Scientist: The target is a DUF1573 domain-containing protein from uncultured Alistipes sp.: MKILPIVLLAVLTACGSRTEKAGVPEEAAAGGRIVAMSDSVRSDTVDLGTIRPGEIIRRDLRLHNGYGVPMVILSVTTSCGCTSVEFDRKPIPAGEDAAFSFRFDSRGFTGYQLKKITLKTSASAEPYALMVTGEIVE

The starting nanobody, numbered sequentially along its chain, is: QVQLQESGGGLVQPGGSLRLSCAASGSTYSIYLMGWYRQAPGKQRELVAAIDIDGGTYYADSVKGRFTISRDNAKNTVYLQMNSLKPEDTAVYYCTAVDLERKKMYWGQGTQVTVSS

Here is the predicted structure of the unmutated complex.
Amino acid sequence: MKILPIVLLAVLTACGSRTEKAGVPEEAAAGGRIVAMSDSVRSDTVDLGTIRPGEIIRRDLRLHNGYGVPMVILSVTTSCGCTSVEFDRKPIPAGEDAAFSFRFDSRGFTGYQLKKITLKTSASAEPYALMVTGEIVE
Amino acid sequence: QVQLQESGGGLVQPGGSLRLSCAASGSTYSIYLMGWYRQAPGKQRELVAAIDIDGGTYYADSVKGRFTISRDNAKNTVYLQMNSLKPEDTAVYYCTAVDLERKKMYWGQGTQVTVSS
């Protein structure tokens, strides 16, 4: 004689996020600025504004593929080791965005700052230049 | 130490041209980027153009097609050819050089460019 078990499945499908995630602005959560890339748009500038000495500044960007073909980021070169980058190595479909982040380590620097991030892509023989500017104020 | 010496500023009529020069001297071995900033009265200093050691260039949108930056690496000299000048190009133009090993930017004293009839 088999005893039939009572299957009480709690509907816990809403066991999700805490309320602390509510209210995050979309532009802040998306990492902010779109950087357009195409044969006609070969550069952009990111202004870090005022930087406190020794601060490590992170910026999260979205690279927009405006080349009309799939884009692979082949290499990224920075003008100094004070700047590091994170990017996706997968192809970026035409018309789509990809995450790109950089960090600037301000330790040992003073005053106005100008850095260059160079992206070489599969979509153009011409590199793309992202200029990073800011001012370290003591 | 690096010293920057600008030249070539002045007064021109709208539509005119000027060529700025900036010679870098001193211990320049770690300079990897040179460029031009400008500052109009009551405005913040803005990047106008930059050139790296490999000849890669950048231009602000407001000057694209009118200004050309070039570099003579043998002379450690940067040039800014400014064509089709407008009254809104009136500013003090500062040459700058970015030093990797010293972790700072050097500035010239500035040269005045005035576009006025």

Colleague: All structures and outcomes here come from computer prediction, not measurement.

Scientist: The first design changes T to M at position 57 in the binder's CDR2, where T57 only grazes the target's K116. What happens?

Colleague: It underperforms the starting baseline in silico, with no reliably placed complex. So faint an original contact does little to explain why.

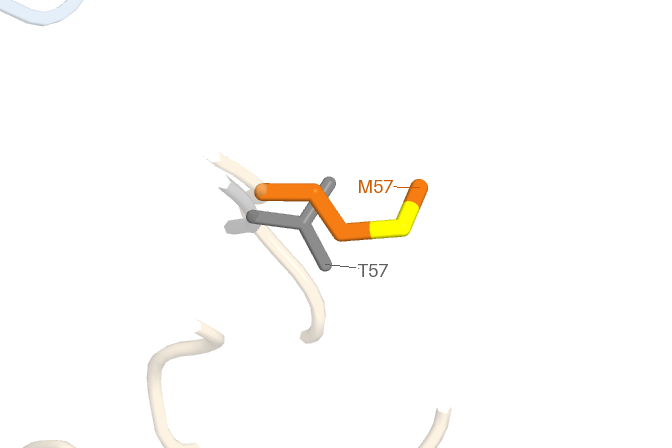
T to M at position 57, with no target residue near enough to draw; close-ups show old side chains gray, new ones orange and target residues blue. The close-ups each come from a single predicted structure, whose polar contacts are dashed; the discussion ignores those that don't recur across predictions.

Scientist: What about L to F at position 100? This CDR3 leucine rests against the target's C80.

Colleague: That underperforms in silico, and the binder's position becomes uncertain. A rigid ring may fit beside that cysteine less easily than leucine does.

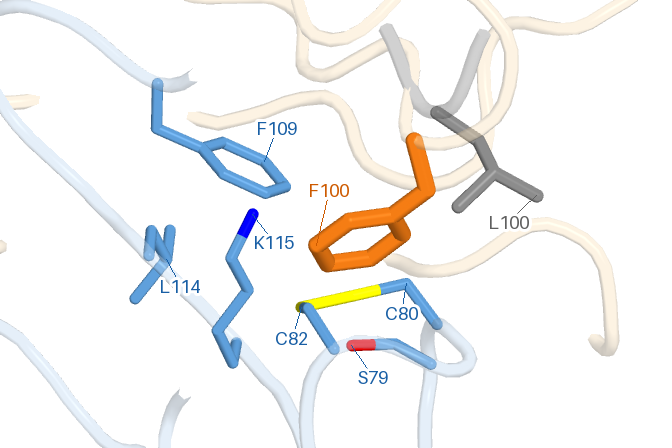
L to F at position 100, overlaid on the earlier pose, near target S79, C80 and F109.

Scientist: Also in CDR3, M105 lies along the target's Y112, Q113 and L114. How does M to Y at position 105 fare?

Colleague: The baseline outperforms it in silico, and no dependable pose emerges. Flexible methionine can probably follow that strand in a way tyrosine cannot.

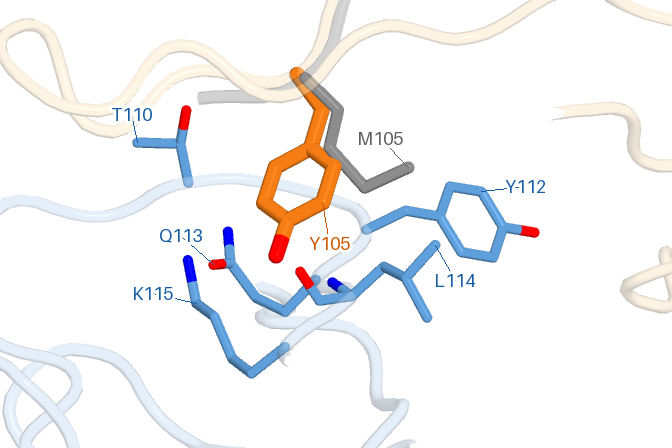
M to Y at position 105, overlaid on the earlier pose, beside target Y112, Q113 and L114.

Scientist: And R to E at position 102, a CDR3 residue with no consistent target contact?

Colleague: It outperforms the start by a wide margin in silico and becomes the baseline. E102 makes no lasting contact either, but the pose shifts. The binder's L33 now meets target M131, while framework Y37 and Q44 hydrogen-bond to the target's Q113 backbone and T50, respectively. Binder Y58 loses its hydrogen bond to T45, and L100 leaves C80. Reversing the charge might alter the loop's shape or longer-range electrostatics, but the cause is unclear.

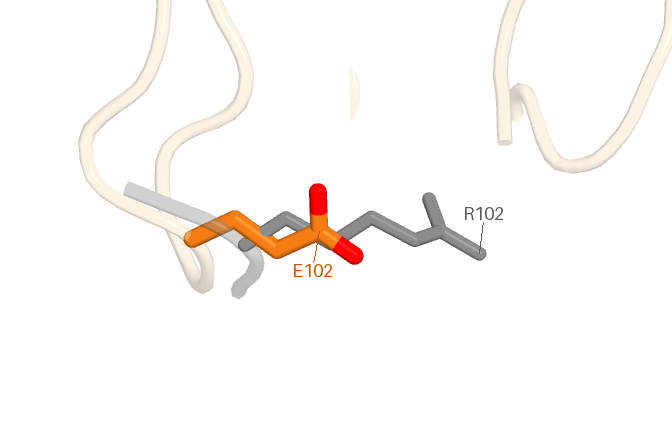
R to E at position 102, with the old binder overlaid on the new pose and no target residue in drawing range.

Scientist: With E102 carried forward, what does M to V at position 105 do? The methionine still spans target Y112 through L114.

Colleague: The design underperforms badly in silico and has no convincing pose. Valine is hydrophobic too, but is probably too short to cover all three residues.

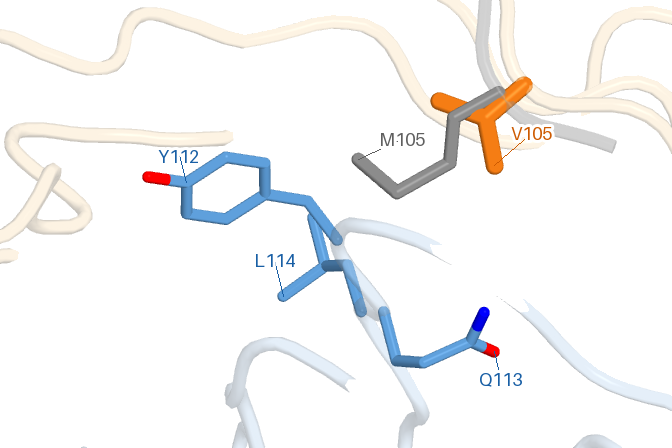
M to V at position 105, overlaid on the earlier pose, beside target Y112, Q113 and L114.

Scientist: V98 in CDR3 sits against the target's L114. What about V to L at position 98?

Colleague: In silico it underperforms heavily, leaving the docking unresolved. The binder's L33, L47 and M105 also surround L114, so there may be no room for an extra carbon.

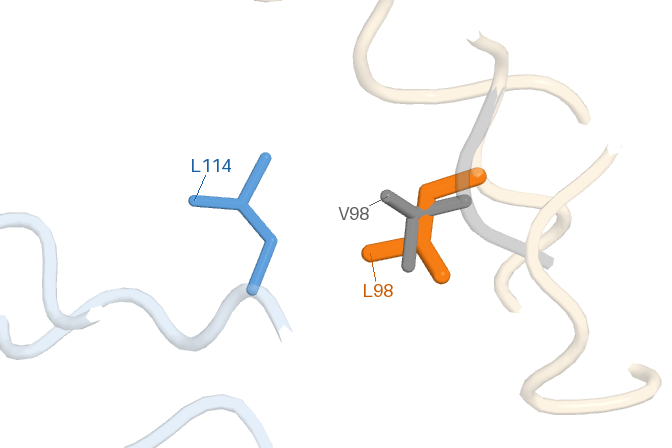
V to L at position 98, beside target L114.

Scientist: Next door, D99 has no regular contact with the target. How does D to S at position 99 compare?

Colleague: It underperforms in silico. S99 also stays clear of the target, yet other contacts rearrange. Binder L47 replaces L33 against target M131, and Y37 loses its hydrogen bonds to target Q113 and T133. New ones join the binder's G56 backbone to K116 and Y58 to T45. The aspartate may help shape CDR3, or its charge may matter.

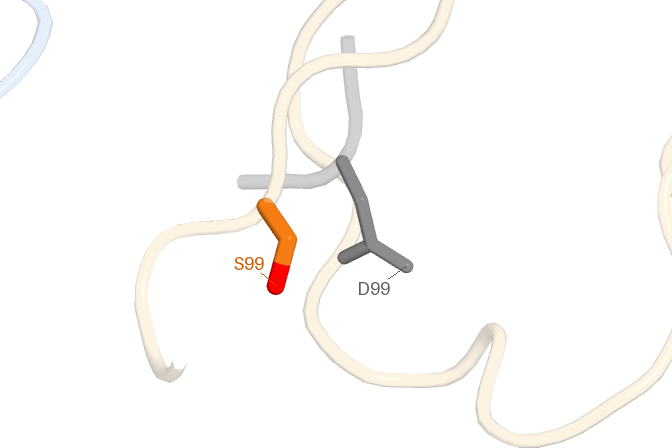
D to S at position 99, with no target residue close enough to show.

Scientist: D52 in CDR2 forms a salt bridge with the target's K116. What follows from D to N at position 52?

Colleague: The baseline far outperforms this design in silico, and no trustworthy pose remains. Asparagine is nearly the same size but neutral, which suggests that the lysine needs a negative partner.

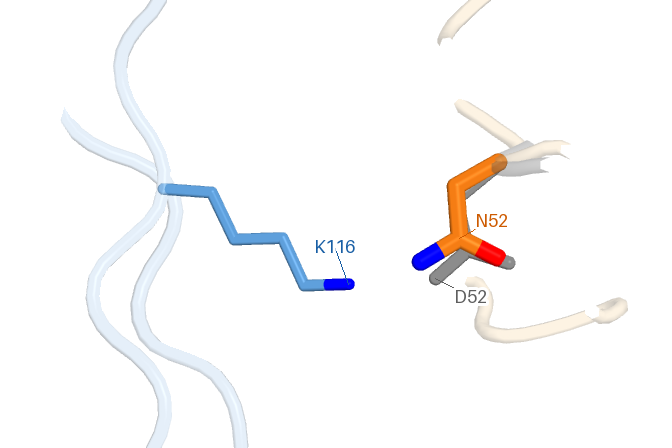
D to N at position 52, overlaid on the earlier pose, beside target K116.

Scientist: In this baseline, T57 just brushes the target's S43. What about T to Q at position 57?

Colleague: That underperforms in silico. Q57 only brushes S43 as well, while the binder's Y32 loses its packing against target S79. Both longer, unbranched replacements fare worse, so compact threonine may support the local backbone.

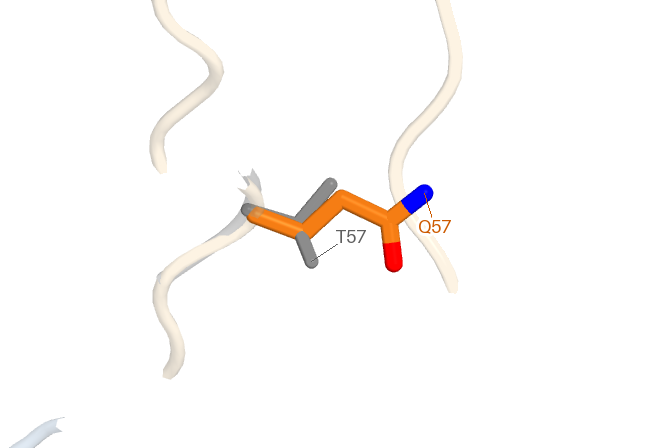
T to Q at position 57, with the old binder overlaid on the new pose and no target residue near enough to draw.

Scientist: Y58 in CDR2 contacts the target's S43, A129 and M131 and hydrogen-bonds to K116. How does Y to H at position 58 do?

Colleague: It outperforms the baseline in silico and takes its place. H58 keeps the M131 contact and hydrogen-bonds to S43, giving up A129 and K116. The smaller polar ring plausibly suits a spot where a hydroxyl neighbours a hydrophobic side chain.

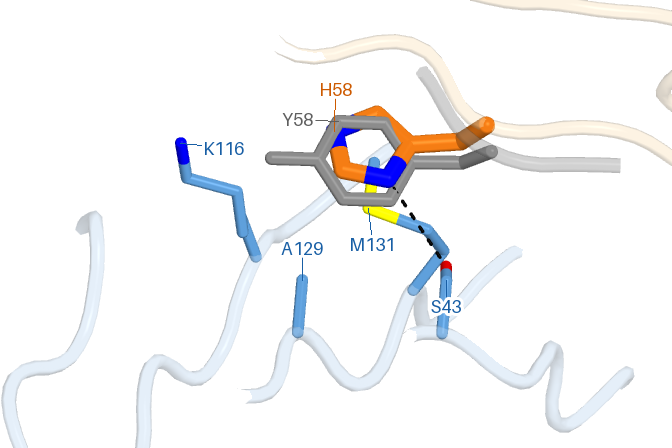
Y to H at position 58, among target S43, K116, A129 and M131.

Scientist: Its CDR2 neighbour Y59 hardly reaches the target's T45. What about Y to L at position 59?

Colleague: In silico this outperforms the baseline, so L59 joins E102 and H58. The leucine merely skims target S43, which doesn't account for the gain. It might influence how H58 is presented.

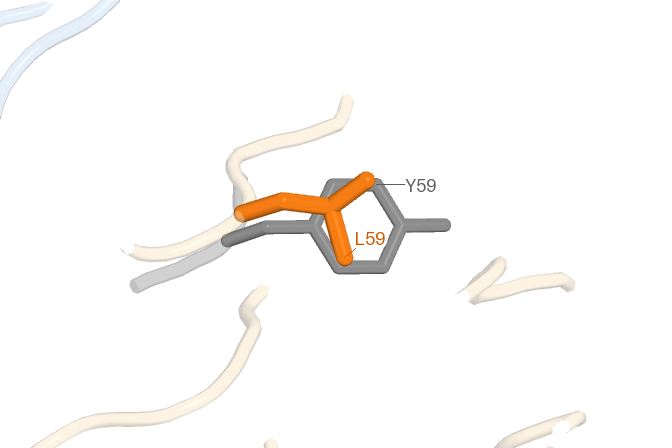
Y to L at position 59, with no target residue in drawing range.

Scientist: In CDR1, L33 nestles against the target's L114 and M131. And L to F at position 33?

Colleague: It underperforms sharply in silico, without a settled pose. As at position 98, extra bulk probably crowds the hydrophobic cluster around L114.

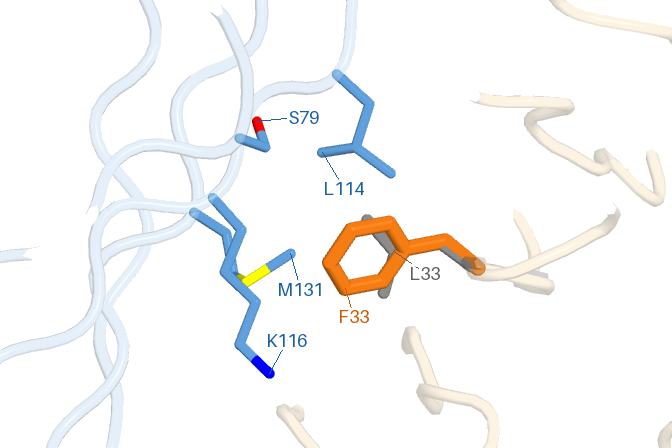
L to F at position 33, overlaid on the earlier pose, near target L114, K116 and M131.

Scientist: What does L to M at position 59 do, given that L59 only skims target S43?

Colleague: It roughly ties the baseline in silico, and leucine stays. M59 touches S43 just as lightly, so this peripheral site seems to accept either nonaromatic hydrophobic chain.

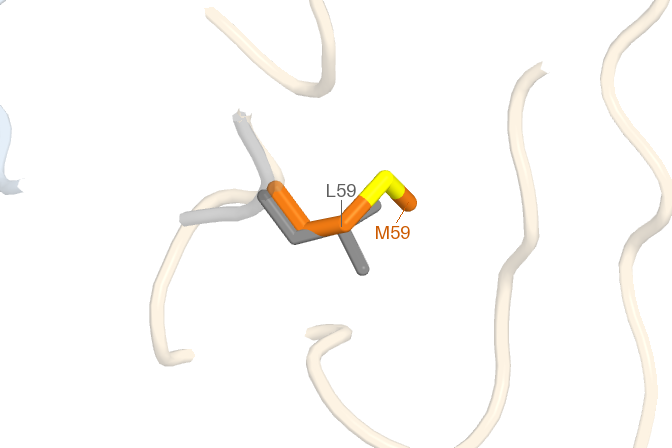
L to M at position 59, with no target residue close enough to show.

Scientist: How about M to F at position 105, where methionine covers target Y112, Q113 and L114?

Colleague: The design underperforms in silico. F105 retains all three contacts, and binder Y37 gains one with Y112. However, two framework hydrogen bonds disappear: Q44 to target E135, and the R45 backbone to target Y112. The ring may fit only by displacing the neighbouring framework.

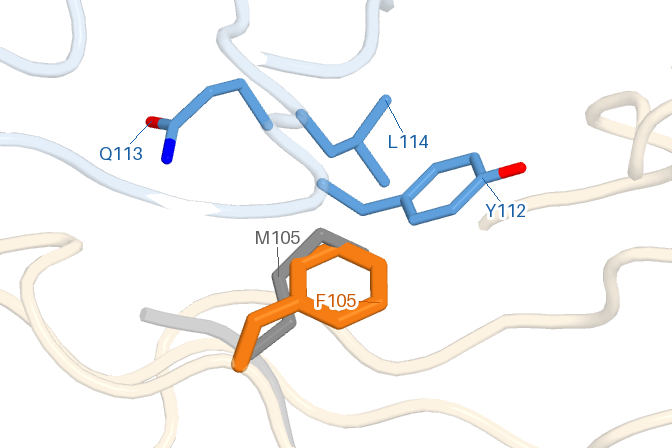
M to F at position 105, beside target Y112, Q113 and L114.

Scientist: And D to R at position 52, replacing the salt-bridge partner of target K116?

Colleague: It underperforms severely in silico, with no credible pose. Like asparagine, arginine removes the negative charge, and it would probably repel the lysine too.

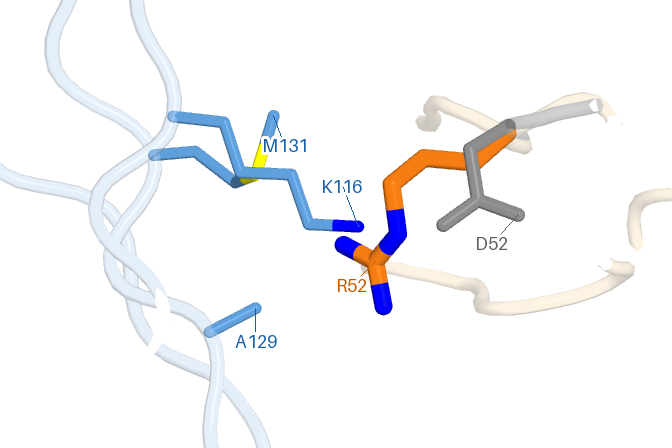
D to R at position 52, overlaid on the earlier pose, near target K116, A129 and M131.

Scientist: Which design is best overall?

Colleague: The one combining E102, H58 and L59, which has a confidently predicted interface and far outperforms the start in silico: QVQLQESGGGLVQPGGSLRLSCAASGSTYSIYLMGWYRQAPGKQRELVAAIDIDGGTHLADSVKGRFTISRDNAKNTVYLQMNSLKPEDTAVYYCTAVDLEEKKMYWGQGTQVTVSS

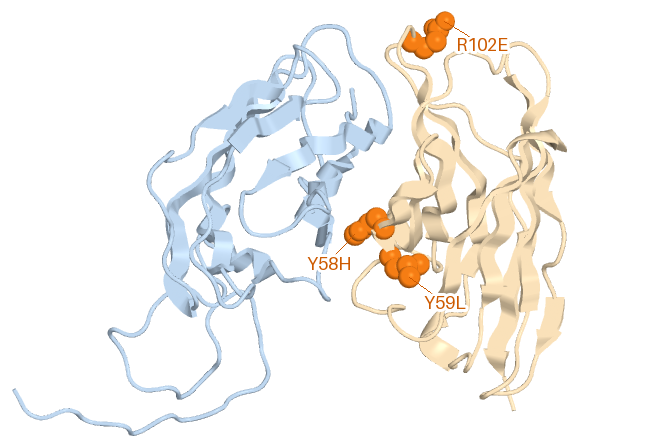
The whole final complex, with the target pale blue, the binder pale orange and the changed side chains as orange spheres.

Scientist: So what does this target want from a binder?

Colleague: The predictions favor snug aliphatic packing around target L114, from binder L33, L47, V98 and a long, flexible M105. They favor a negative D52 opposite K116, and a small polar ring at 58, which in the final model hydrogen-bonds to target S43 and T45 and lies against M131.

The framework also contributes in that model: Y37 bonds to target T133, Q44 to T50 and E135, and R45 and W107 rest on Y112. At the loops, binder Y32 meets S79 and K103 meets F109 and Q113, although none of these positions is tested by a change.

Away from close contact, the predictions prefer T57, L or M at 59, D99 and E102. They argue against extra bulk at 33 or 98, a ring at 100 in the starting pose, a short or aromatic residue at 105, and losing the negative charge at 52.